# Nanobody mutations against an Actinoallomurus FHA domain-containing protein

The target is an FHA domain-containing protein from Actinoallomurus: MPAIAVQLAGVTSVFHDRFVIGTRRDCDLVLHDPDASPLHALLIPEGDGWQVEDMGSLRGVRVNGRLCTAAPLAKGDRLRLGGTTLVVVPILP

The starting nanobody, numbered sequentially along its chain, is: QVQLQESGGGLVQAGGSLRLSCAKSGRTYSVFRMGWFRQAPGKEREFVAAILLKFGATNYADSVKGRFTILRDKGMNTAYLQMNSLEPEDTAVYYCAAALTFGTGEEKYKFWGQGTQVTVSS

This is the structural model for those sequences.
């Protein structure tokens, strides 16, 4: 089962299953960003890697500057959710 | 894998109410979203309602807003569709469906029940 490290503001979180990023307090990764949506993005394992899906957010999901409804994630990719940038590092088994 | 079983269909007069149930079993820990679709004779299957199991967020087709409510139990093993103010146009086979991901299209729902008939008489 692949894992993914997510770097946000100098803090690294590691996930081993799908997770939701957003401003709602019950998200798996909580953003404190007025420009991010309550349920913003879903990250889900896909094959041997990971992908991101936009959950109908107001500002969208950008991967390396490009607006995406869904996209595969590679090591070092930069996700922008509202005014917040995350760096993702899929961890190969 | 995930198995879905609908119940609660039947015959009801226009203006009446029904509650459909969908029980899931099998390997249910991966279900992200549950939804209801319906198919009337001679028509394409259409989306009715969906709910994110963990988060409780709901989505409805315009044709049922204000009349239908999708609900889940606390164990997240059963979804319900409360149908009020039923009209003859609501007559259809209603299908429960489950998805492992967010995506909104019908193709994202990987698991389907066998359907339950709802008939609304005038």
């Amino acid at each position: 089962m692949p894992a993914i490290a997510v770097q946000l503001a100098g803090v690294t979180s590691v996930f081993h299953d799908r997770f939701v990023i957003g401003t709602r307090r019950d998200c798996d990764l909580v953003l404190h960003d007025p420009d991010a949506s309550p349920l913003h993005a879903l990250l889900i394992p896909e094959g041997d890697g990971w992908q991101v899906e936009d959950m109908g957010s107001l500002r969208g999901v950008r991967v390396n500057g490009r607006l995406c409804t869904a996209a595969p994630l590679a090591k070092g990719d930069r996700l922008r959710l509202g005014g917040t940038t995350l760096v993702v590092v899929p961890i190969l088994p | 894998q995930v198995q879905l079983q609908e119940s609660g269909g039947g015959l009801v007069q226009a203006g009446g109410s029904l509650r459909l149930s969908c029980a899931k079993s099998g390997r249910t820990y991966s279900v992200f979203r549950m939804g209801w679709f319906r198919q009337a004779p001679g028509k394409e299957r259409e989306f009715v309602a969906a709910i994110l199991l963990k988060f409780g967020a709901t989505n409805y087709a315009d044709s049922v807003k204000g009349r239908f409510t999708i609900l889940r139990d606390k164990g997240m093993n059963t979804a319900y569709l409360q149908m009020n103010s039923l009209e003859p146009e609501d007559t259809a086979v209603y299908y429960c469906a489950a998805a492992l991901t967010f995506g909104t299209g019908e193709e994202k729902y990987k698991f389907w029940g066998q359907g339950t008939q709802v008939t609304v008489s005038s």

All structures and binding effects here are computed predictions that would need testing in the laboratory.

## F32->L/R33->E/A57->I/F102->Y

Problem: In the binder, F32 of CDR1 rests against target R18, V20, L42 and M55, while F102 of CDR3 meets target M55 and makes a backbone hydrogen bond to target E53. Binder A57 grazes target L39, and R33 has no steady partner. What does changing all four do?

Solution: Predicted binding is greatly reduced, and no reliable pose emerges. Leucine may cover the target's hydrophobic patch less well than a ring, though any of the mutations could contribute.

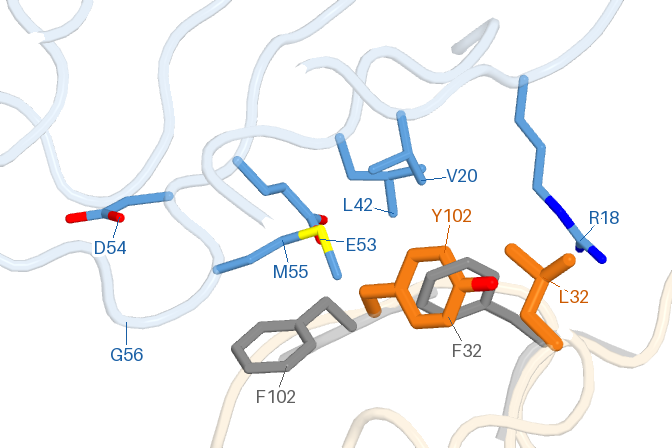
F102->Y/F32->L overlaid on the starting pose near target R18, V20, L42 and M55, with old side chains gray, new ones orange and target residues blue. Dashes in these pictures mark polar contacts in a single prediction; a bond that most other predictions lack is treated as absent in the text.

## L52->N/L100->M/T101->N/F102->M

Problem: Binder L52 brushes target L39 and M55, and the L100 backbone bonds to target R18. T101 and F102 hydrogen-bond to target E53, with F102 also against target M55. How do asparagines and methionines compare?

Solution: They leave predicted binding sharply reduced, with no dependable placement. Disturbing neighboring CDR3 contacts together is a plausible cause.

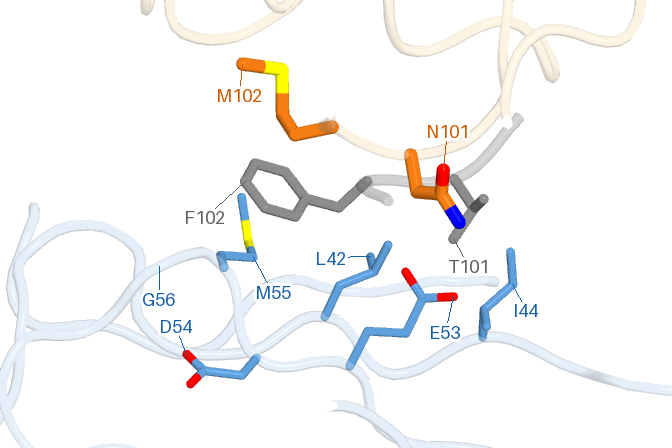
F102->M/T101->N overlaid on the starting pose beside target I44, E53 and M55.

## Y29->S/F55->L

Problem: Binder F55, in CDR2, lies against target V20, R24, D26 and L39, and its backbone bonds to that arginine. Y29 skims target R18. What follows when both shrink?

Solution: Predicted binding is strongly reduced and the pose is uncertain. Leucine remains hydrophobic but may lack the broad face needed to span this site.

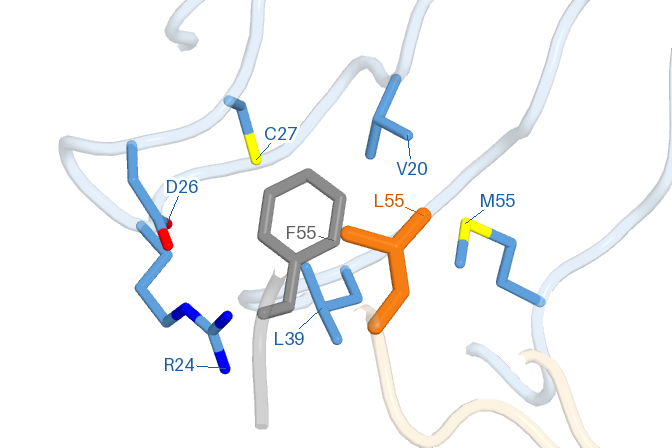
F55->L among target V20, R24, D26 and L39.

## V31->R/F55->I

Problem: What if isoleucine takes over that F55 site, while arginine replaces binder V31, whose backbone bonds to target R18?

Solution: The mutant has much reduced predicted binding and cannot be placed reliably. Both the missing ring and a positive charge near target R18 could be responsible.

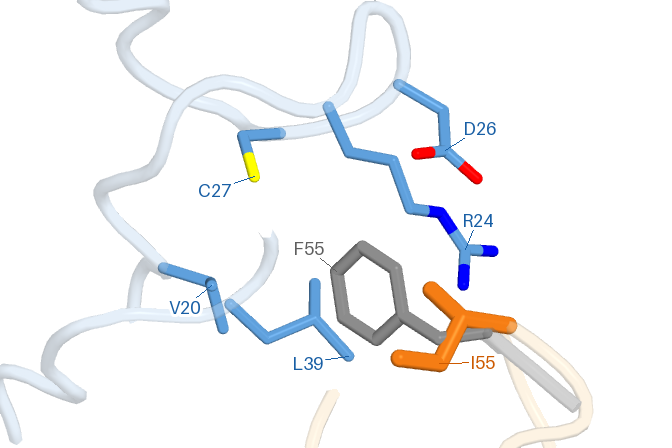
F55->I overlaid on the starting pose near target V20, R24 and L39.

## Y29->R/V31->P/F55->K/F102->Y

Problem: Binder Y29 and V31 adjoin target R18, F55 covers target V20 and L39, and F102 meets target M55. How do added positive charges, a proline and a hydroxyl fare?

Solution: Predicted binding is heavily reduced, without a trustworthy pose. Lysine may suit the nonpolar contacts poorly, and proline could distort CDR1.

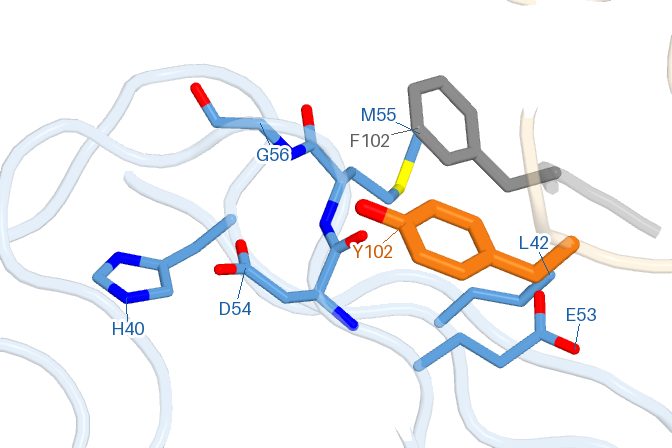
F102->Y overlaid on the starting pose by target L42, E53 and M55.

## T101->D/G103->E

Problem: Binder T101 hydrogen-bonds to target E53, which G103 just reaches. What happens when both become acidic?

Solution: Here predicted binding is greatly reduced. No clear pose is available, but repulsion from target E53 is a reasonable inference.

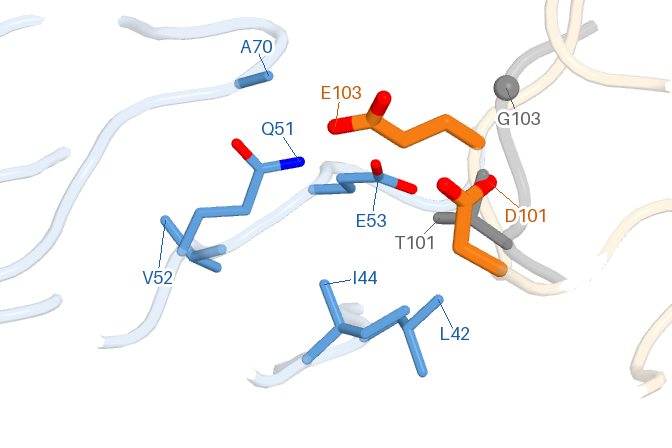
T101->D/G103->E overlaid on the starting pose near target I44, Q51 and E53.

## K54->R/F102->Y

Problem: Binder K54 forms a salt bridge with target D28, and F102 contacts target E53 and M55. Do two conservative mutations matter?

Solution: Predicted binding is improved, and this mutant becomes the current lead. R54 keeps the salt bridge and adds a hydrogen bond to the target D26 backbone. Y102 preserves the old contacts, while T101 now also presses against target E53. Arginine's extra hydrogen-bond donors may help, although neither mutation is tested alone.

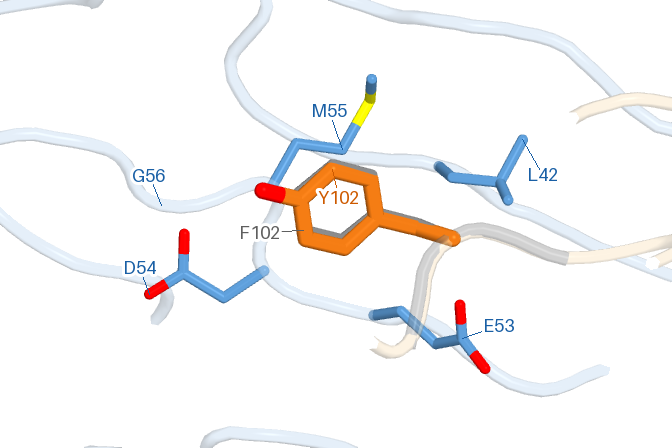
F102->Y beside target L42, E53 and M55.

## V31->I/L100->F/T101->D/Y102->I

Problem: The backbones of binder V31 and L100 bond to target R18. T101 and Y102 engage target E53, and Y102 also target M55. What does replacing them bring?

Solution: Against the current lead, predicted binding is severely reduced, and the pose is unresolved. An acid again faces target E53, and losing the ring at 102 may add to the cost.

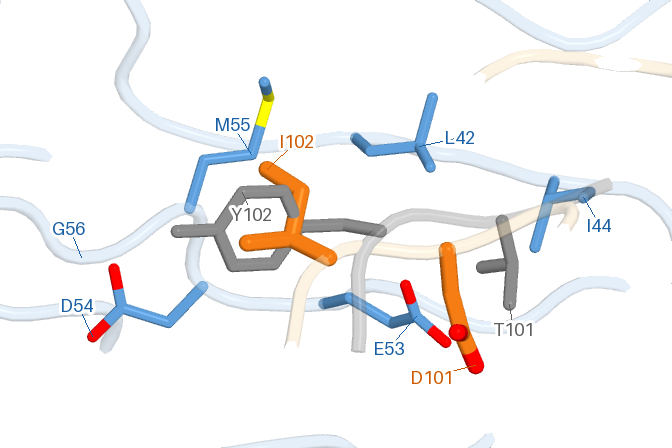
Y102->I/T101->D overlaid on the earlier pose near target I44, E53 and M55.

## S30->V/Y109->F

Problem: Binder S30 bonds through its backbone to target R18, whereas Y109 has no lasting target contact. What if each loses its hydroxyl?

Solution: Predicted binding is greatly reduced, with no credible placement. The contacts do not explain why.

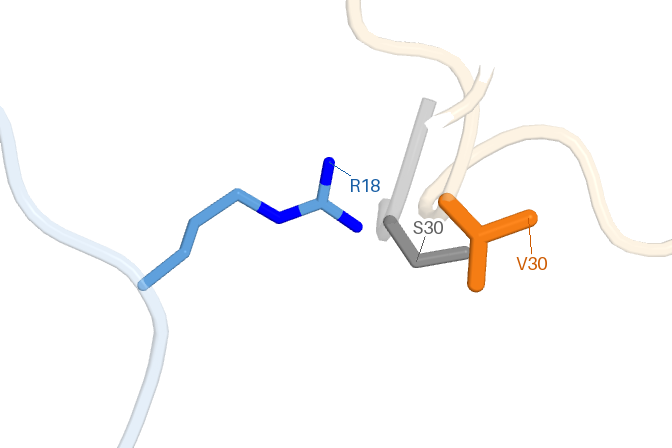
S30->V next to target R18.

## Y29->N/S30->V/A57->V/Y109->F

Problem: The same pair now comes with mutations at binder Y29 and A57, which lightly touch target R18 and L39, respectively. What is the result?

Solution: Predicted binding is improved, and all four mutations enter the current lead. V30 retains the backbone bond, N29 still grazes target R18, and V57 brushes target R24 and L39. Y29->N, A57->V or both evidently reverse the previous outcome, though such faint contacts offer little explanation.

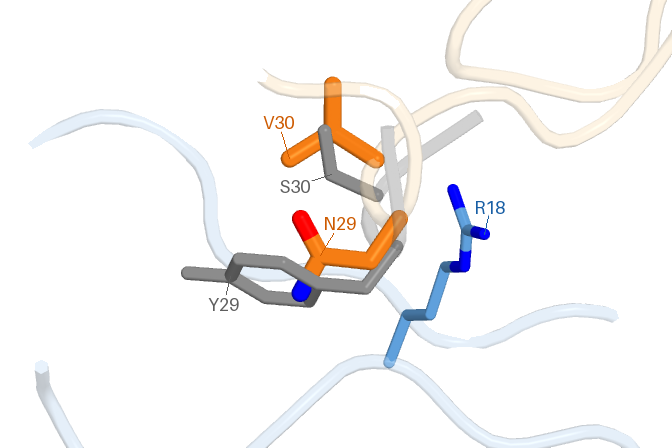
S30->V/Y29->N next to target R18.

## L52->I/V57->I/L100->F/T101->Y

Problem: Binder L52 and V57 skim target L39, L100 bonds to target R18, and T101 rests on target E53. How do two isoleucines and two rings fit?

Solution: Predicted binding is sharply reduced. Y101 lies against target I44 and E53 and hydrogen-bonds to target E46. However, the backbone bonds from binder 100 to target R18 and from F55 to target R24 disappear, as does the F32 contact with target V20. The bulkier CDR3 may gain locally while displacing the other loops.

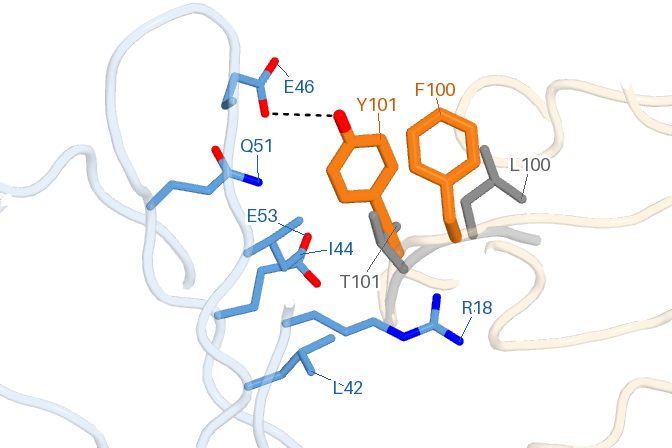
T101->Y/L100->F near target R18, I44, E46 and E53.

## R54->Y/F55->S

Problem: Binder R54 engages target D26 and D28, while F55 spreads across target V20, R24, D26 and L39. What if the ring moves one position earlier?

Solution: The move leaves predicted binding greatly reduced and the pose undetermined. Tyrosine cannot form the salt bridge, and serine probably leaves the ring's site unfilled.

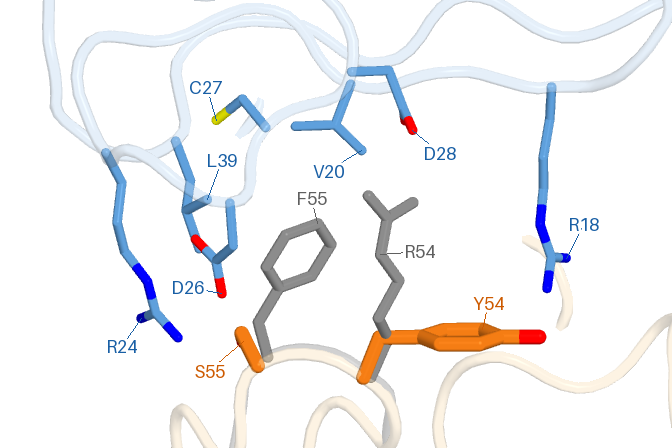
F55->S/R54->Y overlaid on the earlier pose by target V20, D26, D28 and L39.

## R54->K/F55->N

Problem: Suppose binder 54 instead stays positive opposite target D28, and asparagine replaces the ring over target V20 and L39. What then?

Solution: Again predicted binding is strongly reduced, with no convincing pose. Lysine supports the salt bridge in the starting design, so the small, polar N55 is the likelier cause.

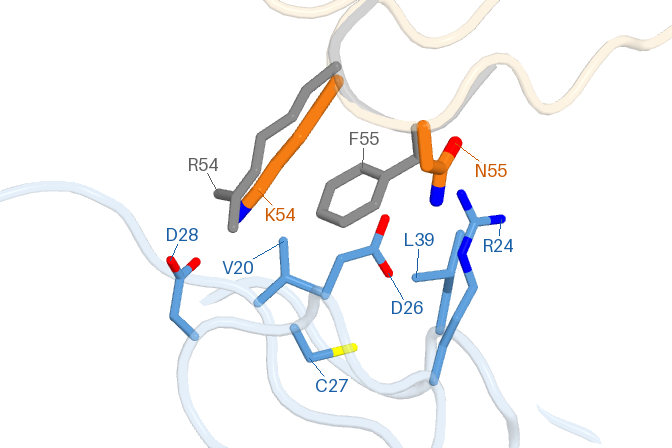
F55->N/R54->K overlaid on the earlier pose by target V20, R24, D28 and L39.

## F55->Y/L100->F

Problem: What if the F55 ring at that site gains a hydroxyl, while binder L100, backbone-bonded to target R18, turns aromatic?

Solution: Predicted binding is reduced, though less severely than in the preceding F55 mutants. Both positions keep their contacts, leaving the loss unexplained. Retaining a ring at 55 may limit the damage.

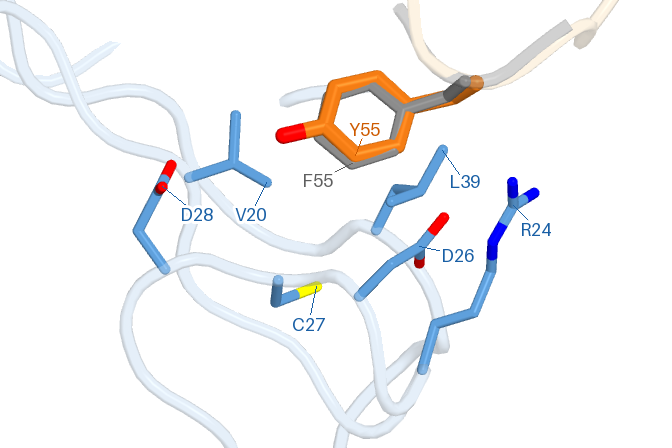
F55->Y among target V20, R24, D26 and L39.

## V31->Y/R33->M

Problem: Binder V31 makes a backbone bond to target R18, and R33 has no consistent partner. How does CDR1 respond to more bulk and less charge?

Solution: With predicted binding improved, both mutations join the current lead. Yet Y31 only grazes target R18, M33 makes no steady contact, and Y102 loses its backbone bond to target E53. These changes do not explain the gain, although less positive charge might ease the approach to target R18.

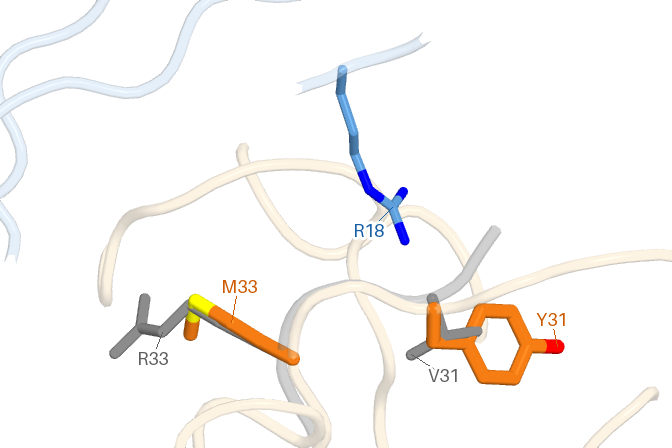
V31->Y/R33->M with target R18.

## F55->M/V57->L

Problem: Binder F55 covers target V20, R24, D26 and L39, and V57 now sits against that leucine too. How do other hydrophobic side chains compare?

Solution: Predicted binding is greatly reduced. L57 keeps its contact, and M55 keeps the backbone bond but trades packing against target R24 for target C27. L100 also loses its bond to target R18. Flexible methionine may seat the binder less precisely than a rigid ring.

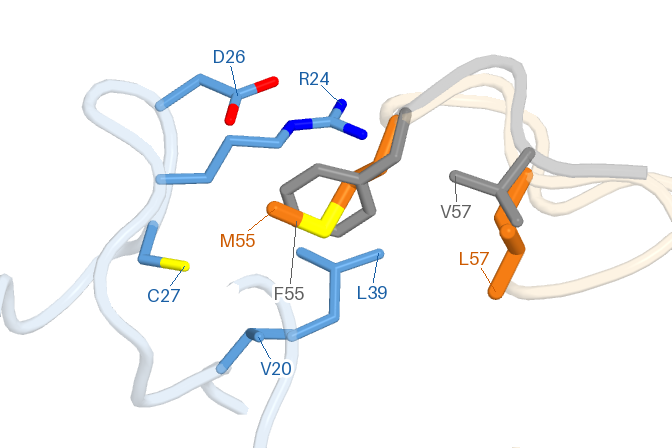
F55->M/V57->L near target V20, R24, C27 and L39.

## V30->W/F32->Y/T101->I/Y102->H

Problem: Binder V30 bonds to target R18, F32 spans target R18, V20, L42 and M55, T101 bonds to target E53, and Y102 meets target M55. What happens when all four change?

Solution: This mutant's predicted binding is much reduced. W30 and Y32 lose steady contact, while Y31 now reaches target R18, V20 and D28. I101 rests on target I44 without threonine's hydrogen bond, and H102 stays on target M55. CDR1 appears to rearrange, with Y31 perhaps a poor substitute for F32.

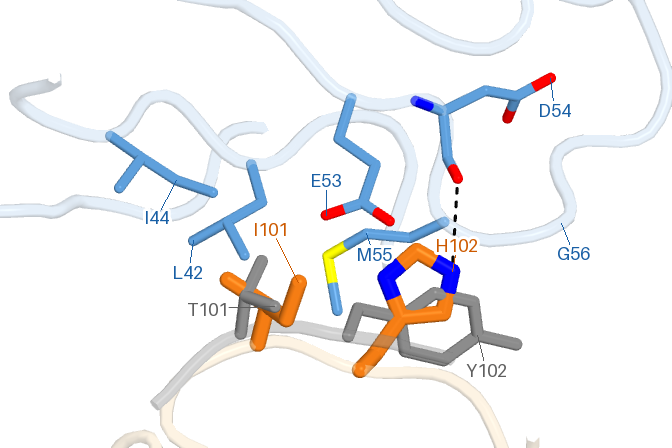
Y102->H/T101->I beside target I44, E53 and M55.

## L52->V/R54->Y/L100->K/Y102->W

Problem: Binder L52 brushes target L39 and M55, R54 pairs with target D28, L100 bonds to target R18, and Y102 lies on target M55. What does redistributing charge and bulk do?

Solution: Predicted binding is heavily reduced, and no reliable complex emerges. Removing the salt bridge and placing lysine near target R18 are both plausible causes.

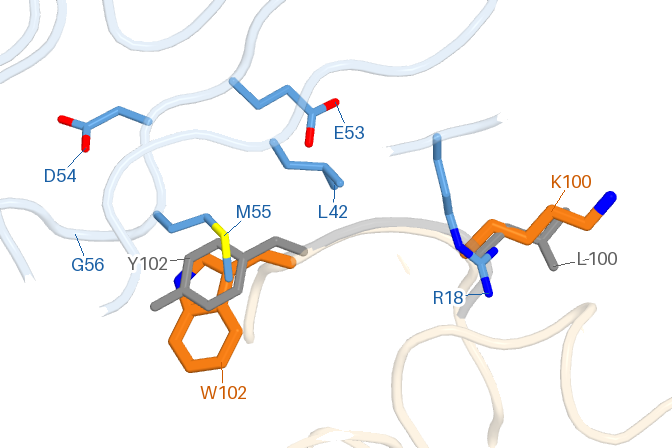
Y102->W/L100->K overlaid on the earlier pose near target R18, E53 and M55.

## What this target wants from a binder

The best design carries Y29->N/S30->V/V31->Y/R33->M/K54->R/A57->V/F102->Y/Y109->F. Its predicted binding is greatly improved over the start, and its interface is modelled with moderate confidence.

Its sequence is: QVQLQESGGGLVQAGGSLRLSCAKSGRTNVYFMMGWFRQAPGKEREFVAAILLRFGVTNYADSVKGRFTILRDKGMNTAYLQMNSLEPEDTAVYYCAAALTYGTGEEKFKFWGQGTQVTVSS

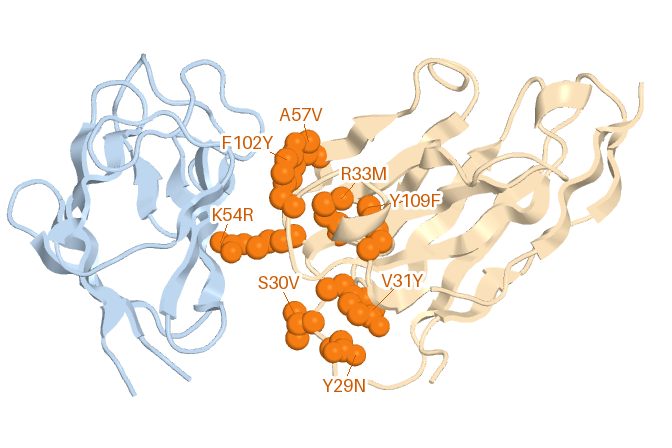
The final complex, with the target pale blue, the binder pale orange and side chains that differ from the start as orange spheres.

The predictions favor phenylalanine at binder 32, against target R18, V20, L42 and M55, and at 55, against target V20, R24, D26 and L39. Around these rings, they favor arginine at 54 for target D28 and the D26 backbone, a small hydrophobic residue at 57 for target L39, threonine at 101 for target E53, and tyrosine or phenylalanine at 102 for target M55. Binder 30 and 100 hold target R18 through their backbones, so loop shape probably matters there.

Because the mutations come in groups, these preferences remain inferences. The predictions disfavor mutants that replace F32 or F55, remove the positive charge at 54, bring acids toward target E53, or put bulky rings at binder 100 and 101.